Tuning a minibinder against Pseudomonas ribosomal protein L9

The target was 50S ribosomal protein L9 from Pseudomonas, possibly just one domain of it.

Target sequence: DSRAAQLAELEVTITATAGDEGKLFGSIGTHDIADALTASGVEVQKSEVRLPNGTIRNVGEFDVAVHLHAEVEATVRVVVVAA

Starting binder: SPEEIERLIREYEPEFRRKAARVDPETIAHVSRLISKLLDPDLSAEELIEDVEDLAELFRLIAARKSGEEARILEELARRAEELAEEIRRLAAQ

Predicted structure:
Amino acid sequence: DSRAAQLAELEVTITATAGDEGKLFGSIGTHDIADALTASGVEVQKSEVRLPNGTIRNVGEFDVAVHLHAEVEATVRVVVVAA
Amino acid sequence: SPEEIERLIREYEPEFRRKAARVDPETIAHVSRLISKLLDPDLSAEELIEDVEDLAELFRLIAARKSGEEARILEELARRAEELAEEIRRLAAQ
Repeated sequence: DSRAAQLAELEVTITATAGDEGKLFGSIGTHDIADALTASGVEVQKSEVRLPNGTIRNVGEFDVAVHLHAEVEATVRVVVVAA
Repeated sequence: SPEEIERLIREYEPEFRRKAARVDPETIAHVSRLISKLLDPDLSAEELIEDVEDLAELFRLIAARKSGEEARILEELARRAEELAEEIRRLAAQ
């Protein structure tokens, strides 16, 4: 799957509204990540993104699994920064 | 239940959109994003409550930097968001 190779080389940055000490106002969920990946050139549906510990609520760097097929999974680096 | 929470969110949506439109486009964007997330079937009640409470806090922070009608509307949006969070909490406890 060519998407897996593209995702392995990809780092996406999501800009979010944050407050004191990096807490986000609102959360970054699978839809947000799928949209960022699609905007970067790799089409990804929210159903393919895995967040087993729930939504992201702080700025930081996160390794996010993308489940493309039953036997194909990629990990993409997601960087959340304060606007 | 998910269906009860969806009905609740749809009851609040017109008021949030109407009030946000009287403030500025950024406030409209915050409300629109929240509504879209609240109607997402993948979110738990706990995640929904946290997102609504975060928006209420954001509205109060923005209100502190505004004056007059815009500040008043933002404070009311914050209050209504807090009420929505409490109602979601009550439904989740049933």

Every structure and every effect on binding described here came from computation, with nothing measured at the bench.

The first variant changed L to Y at position 43, in the binder's loop between helices 2 and 3, where leucine only grazed target T55. With this mutation applied, predicted binding was maintained. Tyrosine rested against target G29 and T55, but that extra contact apparently added little by itself, so the starting sequence remained the working design.

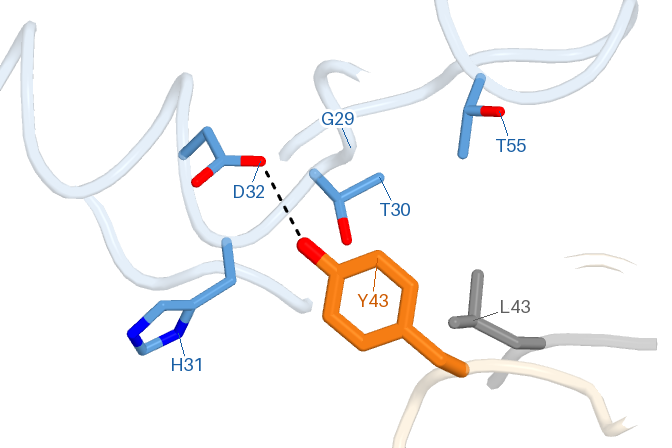
L to Y at position 43, with the old side chain gray, the new one orange and target G29, T30, H31, D32 and T55 blue. Throughout, dashed lines are the polar contacts of just the one model drawn; the discussion ignores those that don't recur across predictions.

Next came R to H at position 33, L to Y at position 43 and E to Q at position 50 together. Binder R33, on helix 2, had hydrogen bonded to the backbone of target S27 and formed a salt bridge with target D32. Binder L43 had brushed target T55, and binder E50, on helix 3, had lain against target R57 in a salt bridge. So here was the deal: this variant was predicted to bind better, and it became the working design. Histidine hydrogen bonded to target D32, tyrosine again met target G29 and T55, and glutamine stayed against target R57. Binder D51 also settled against target G26. Since tyrosine alone had been neutral, the gain probably required at least one of the other mutations.

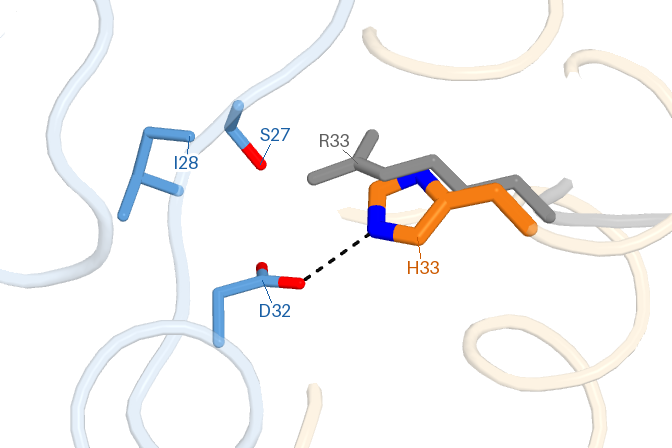
R to H at position 33, with target S27, I28 and D32.

Then came Q to R at position 50, where glutamine leaned on target R57. Checked in silico, it looked like a wash and was not kept. Arginine preserved the packing while bringing like charges together, and binder H33 gained packing with target D32. Charge at position 50 seemed to matter little.

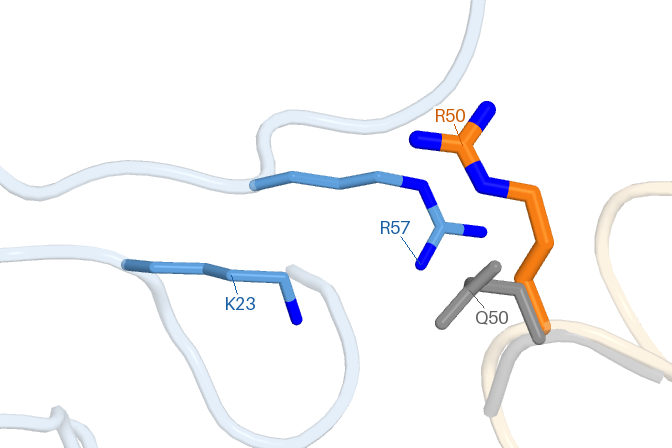
Q to R at position 50, with target K23 and R57.

Next door on helix 3, D to S at position 51 replaced an aspartate that touched target G26, hydrogen bonded to target S27 and paired with target R57. In the modelling, this seemed highly unfavorable to binding, and it was dropped. No reliable bound arrangement emerged. Serine, shorter and uncharged, presumably could not tie those target residues together.

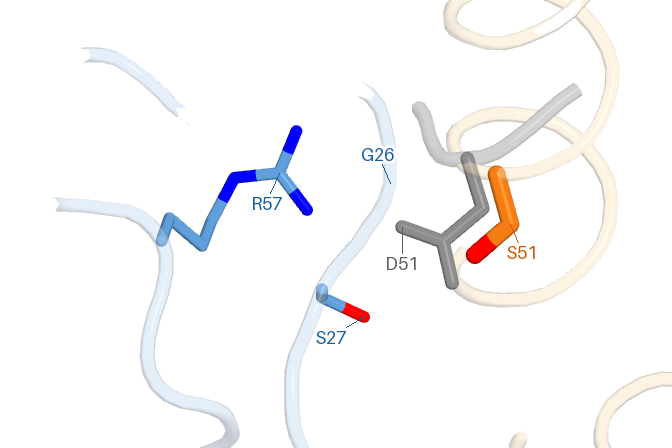
D to S at position 51, with target G26, S27 and R57.

Another helix 3 variant combined E to Y at position 47, D to E at position 54 and L to E at position 58. The backbone of binder E47 had hydrogen bonded to target R57. Binder D54 had made salt bridges with target K23 and R57, contacted target F25 and G26, and bonded to that glycine's backbone. Binder L58 had sat against target T17 and F25. With these mutations, predicted affinity fell steeply, and none was kept. The binder could not be placed with confidence. A charge against the phenylalanine ring was a plausible cause, though the effects could not be separated.

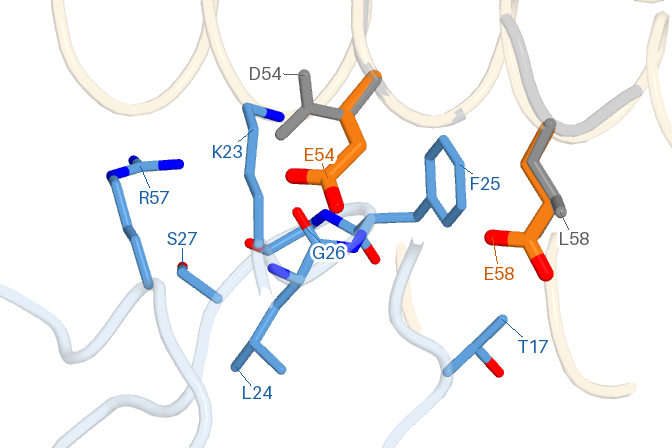
D to E at position 54 and L to E at position 58, laid onto the earlier design's pose, with target T17, K23, F25, G26 and R57.

On helix 2, K to N at position 37 replaced a lysine that hydrogen bonded to the backbone and side chain of target S27 and paired with target D32. The change helped predicted binding and joined the working design. Asparagine kept the backbone bond and reached target H31, as did new hydrogen bonds from binder S36 and D40, while binder H33 packed against target D32. Binder Y43 lost its contact with target G29, and binder D54 let go of target G26. The shorter side chain may have let the helix settle toward target H31, outweighing those losses.

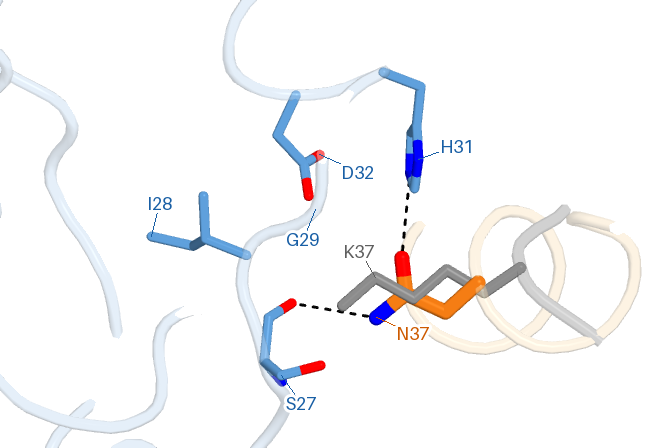
K to N at position 37, with target S27, H31 and D32.

The next variant carried H to R at position 33, S to D at position 36 and E to R at position 83. On helix 2, the histidine had bonded to and rested on target D32, and the serine had bonded to target H31. The glutamate, on helix 4, had no lasting target contact. With these applied, predicted binding was reduced, so they were discarded. Binder R33 regained its original links to target S27 and D32, while the other new residues held no steady contact. Losing the serine's bond or undoing the histidine could each have contributed.

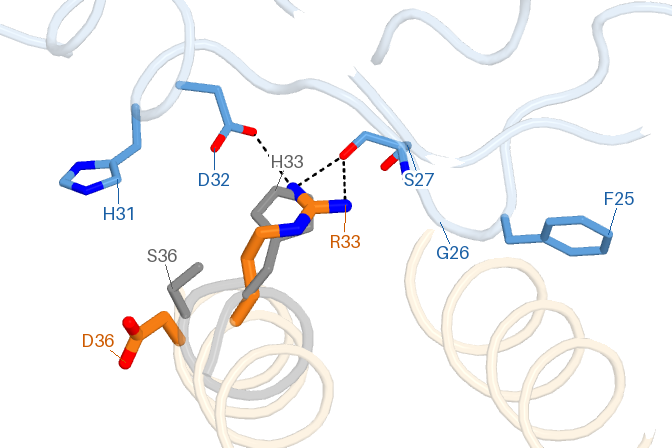
H to R at position 33 and S to D at position 36, with target S27, H31 and D32.

L to V at position 55 altered a helix 3 residue with no persistent target contact. The story here was better computed binding, and valine was carried forward. It only skimmed target F25 and G26, hardly enough to explain the gain, though a smaller side chain might have eased the fit there.

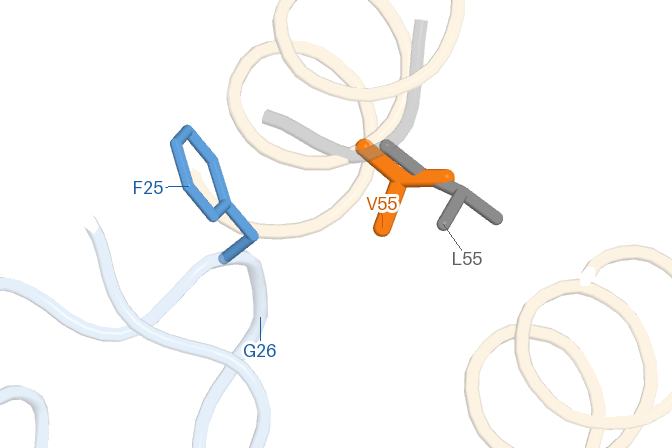
L to V at position 55, with target F25 and G26.

Back in the loop, Y to D at position 43 replaced a tyrosine that by now hydrogen bonded to target S27 and lay across target G29, H31 and T55. Checked in silico, it looked like a downgrade, and tyrosine stayed. Aspartate scarcely reached target T55, although binder D54 regained its bond to the target G26 backbone. Given that leucine had earlier matched tyrosine, this spot probably preferred a bulky, uncharged side chain to a short acid.

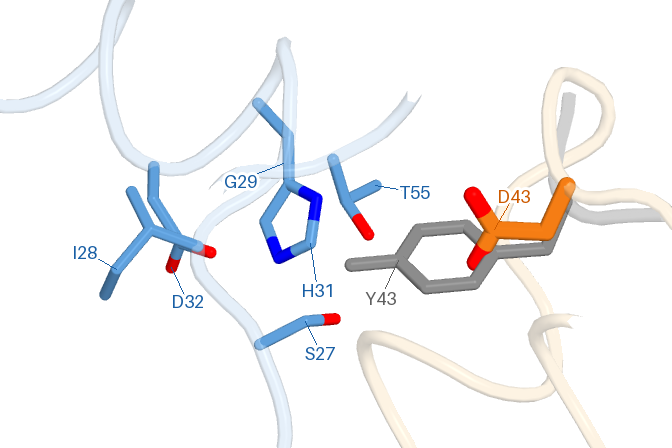
Y to D at position 43, with target S27, G29, H31 and T55.

L to R at position 48 changed another helix 3 residue without a steady target partner. Placed in the working design, it seemed favorable to modelled binding and was retained. Arginine found no steady partner either, so the contacts did not explain the improvement.

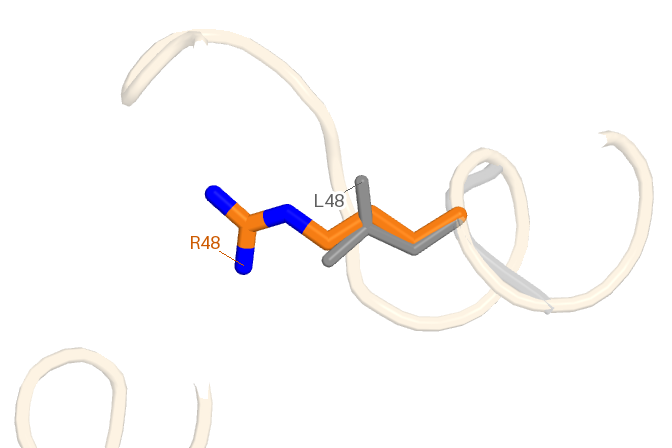
L to R at position 48, with no target residue near enough to draw.

E to A at position 47, L to V at position 58 and L to Q at position 61 were then combined on helix 3. Binder E47 had bonded to the backbone of target T55 and, through its own backbone, to target R57. Both leucines had pressed on target F25, with binder L58 also reaching target T17. In this case, expected affinity decreased sharply, and the set was rejected. Alanine kept only the bond to target R57, valine touched only target F25, and glutamine left that ring to graze target G19 and D20. Binder S36 also lost target H31, and binder D51 lost target G26. Thinner hydrophobic packing was a likely cause, but this variant alone could not assign blame.

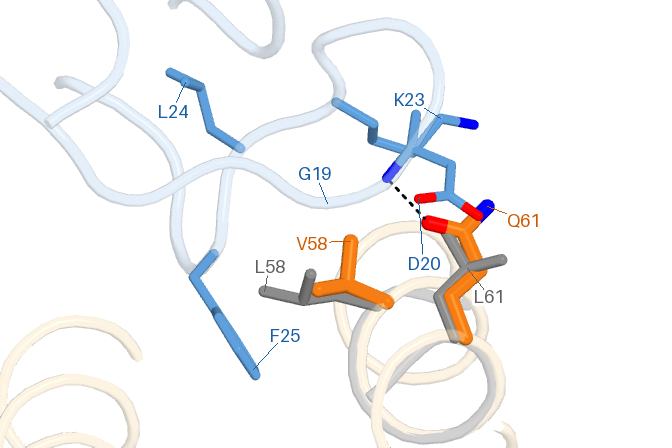
L to V at position 58 and L to Q at position 61, with the old binder laid onto the new pose beside target G19, D20, K23 and F25.

L to V at position 58 was then tried alone, replacing the leucine that spanned target T17 and F25. With it applied, predicted binding was greatly reduced, so leucine stayed. Valine held target F25 but lost target T17. Binder N37 gained a bond to target S27 and binder D54 recovered its hold on target G26, without compensating. Valine probably lacked the reach, and this mutation could by itself have sunk the previous variant.

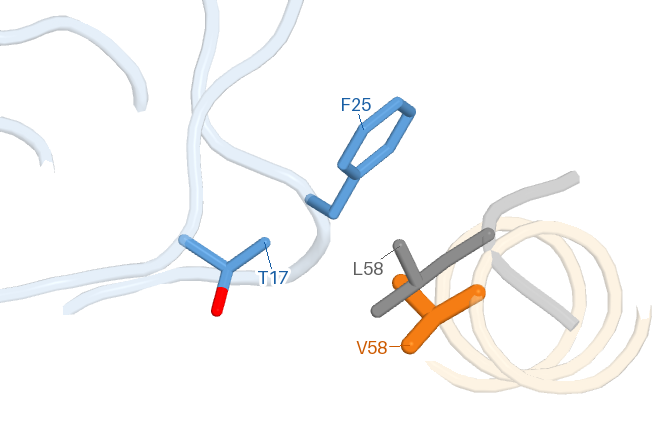
L to V at position 58, with target T17 and F25.

L to D at position 58 swapped the same leucine, lying on target T17 and F25, for an acid of similar shape. Here was the upshot: it was predicted to bind far worse and was discarded. There was no trustworthy bound model to inspect. Burying a carboxylate against an aromatic ring was probably too costly, consistent with the earlier variant carrying glutamate here.

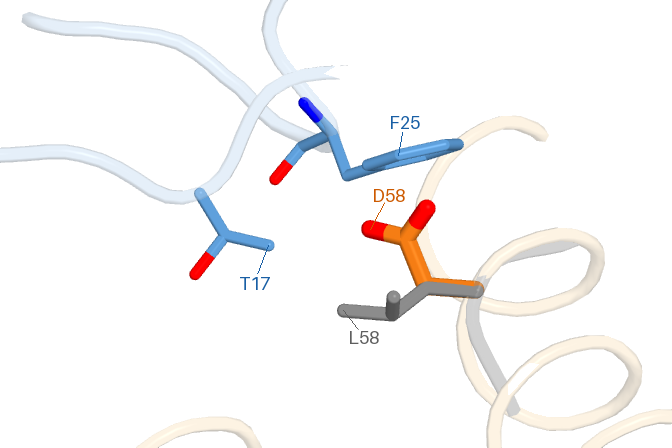
L to D at position 58, laid onto the earlier design's pose, with target T17 and F25.

N to S at position 37 shortened the helix 2 residue that bonded to the target S27 backbone and both bonded to and leaned on target H31. On a computational check it looked like a step down, and asparagine stayed. Serine merely brushed target D32, and binder Y43 lost its bond to target S27, though binder D54 regained target G26. Asparagine apparently had the length and amide group to bridge target S27 and H31, which neither serine nor lysine did.

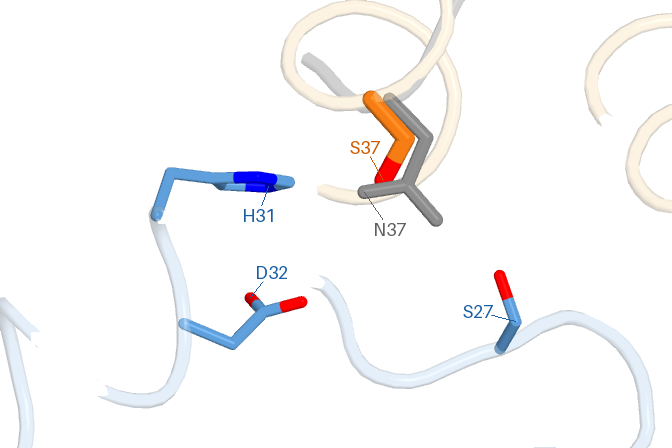
N to S at position 37, with target S27, H31 and D32.

Beside it, S to Q at position 36 lengthened a residue that hydrogen bonded to target H31. This seemed inconsequential for predicted binding and was not adopted. Glutamine kept the bond and added packing against the same histidine, suggesting that either neutral polar side chain could do the job.

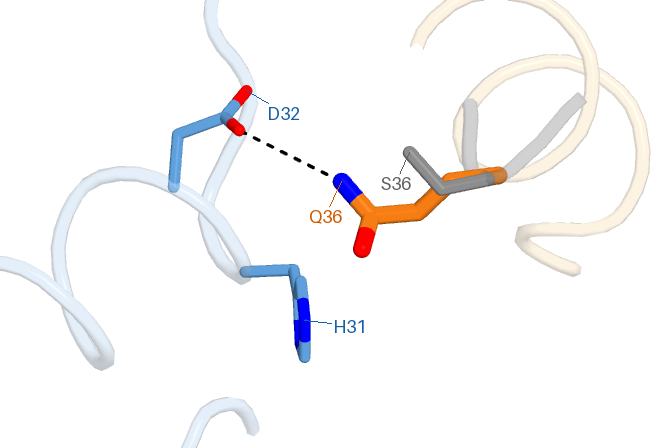
S to Q at position 36, with target H31 and D32.

F to L at position 16 changed a helix 1 residue with no regular target contact. Here, predicted affinity stayed about put, as did the working design. Leucine did not engage the target either, which probably explained the indifference.

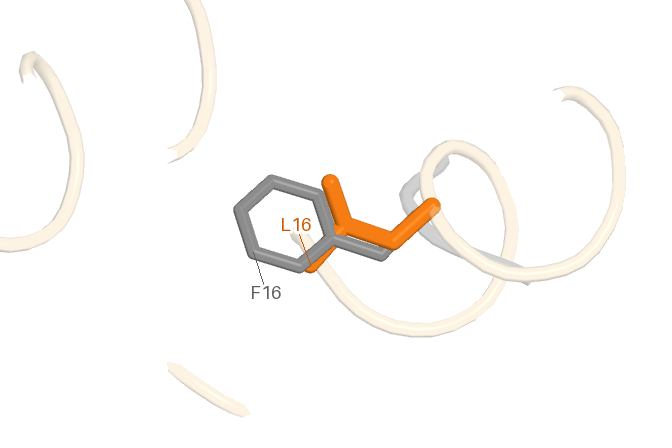
F to L at position 16, with no target residue close enough to show.

L to V at position 8 also involved a helix 1 residue lacking steady target contact. The change was neutral for computed binding and was left out. Valine likewise stayed off the target, and added packing between binder Y43 and target H31 made no evident difference.

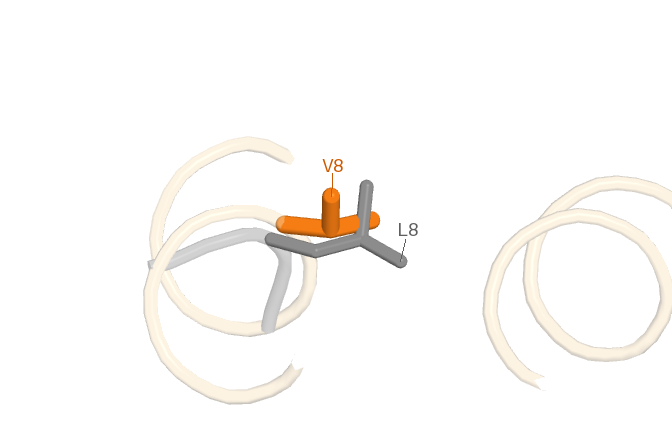
L to V at position 8, with no target residue within drawing range.

E to M at position 47 replaced the helix 3 glutamate that bonded to the target T55 backbone and, by its own backbone, to target R57. With it applied, predicted binding was maintained, and glutamate stayed. Methionine kept only the bond to target R57, while binder N37 gained a bond to target S27 and binder D54 regained target G26. The bond to target T55 was presumably dispensable, or offset by those gains.

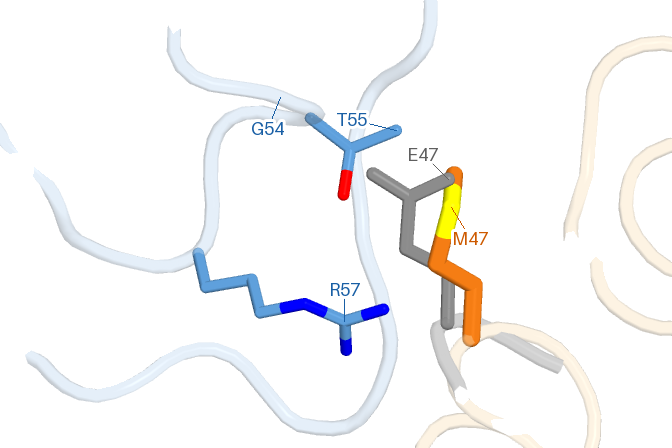
E to M at position 47, with target G54, T55 and R57.

The best design overall carried R to H at position 33, K to N at position 37, L to Y at position 43, L to R at position 48, E to Q at position 50 and L to V at position 55. It was predicted to bind far better than the start, with a confidently modelled interface.

Final binder: SPEEIERLIREYEPEFRRKAARVDPETIAHVSHLISNLLDPDYSAEERIQDVEDVAELFRLIAARKSGEEARILEELARRAEELAEEIRRLAAQ

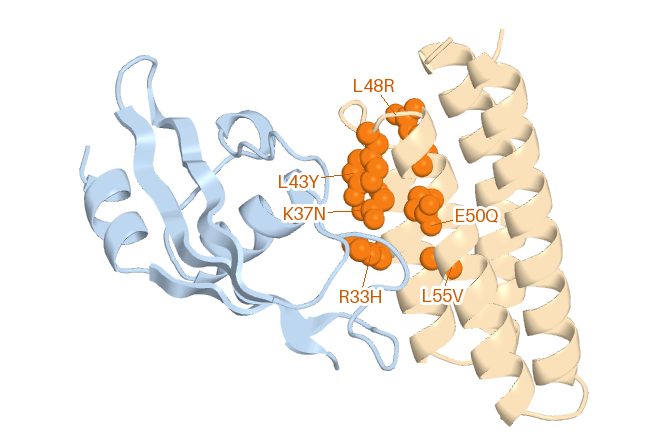
The whole final complex, with the target pale blue, the binder pale orange and side chains that differ from the start as orange spheres.

Taken together, the predictions favored hydrophobic cover for target F25 from leucines at binder positions 58 and 61, with the former also reaching target T17. Beside that patch they favored aspartate at position 51 to link target G26, S27 and R57. Binder D54 paired with target K23 and R57, and binder D40 and D42 with target K46, though none of these acids was tested alone. Around target S27, H31 and D32, the preference was for asparagine at position 37, a neutral hydrogen bonding residue at 36 and a bulky residue at 43, with histidine at 33 supported only in combination. Valine at 55 and arginine at 48 helped for unclear reasons, while positions 8, 16, 47 and 50 tolerated their single mutations. The predictions argued against serine at 37 and aspartate at 43, and most strongly against serine at 51 or a shorter or acidic side chain at 58.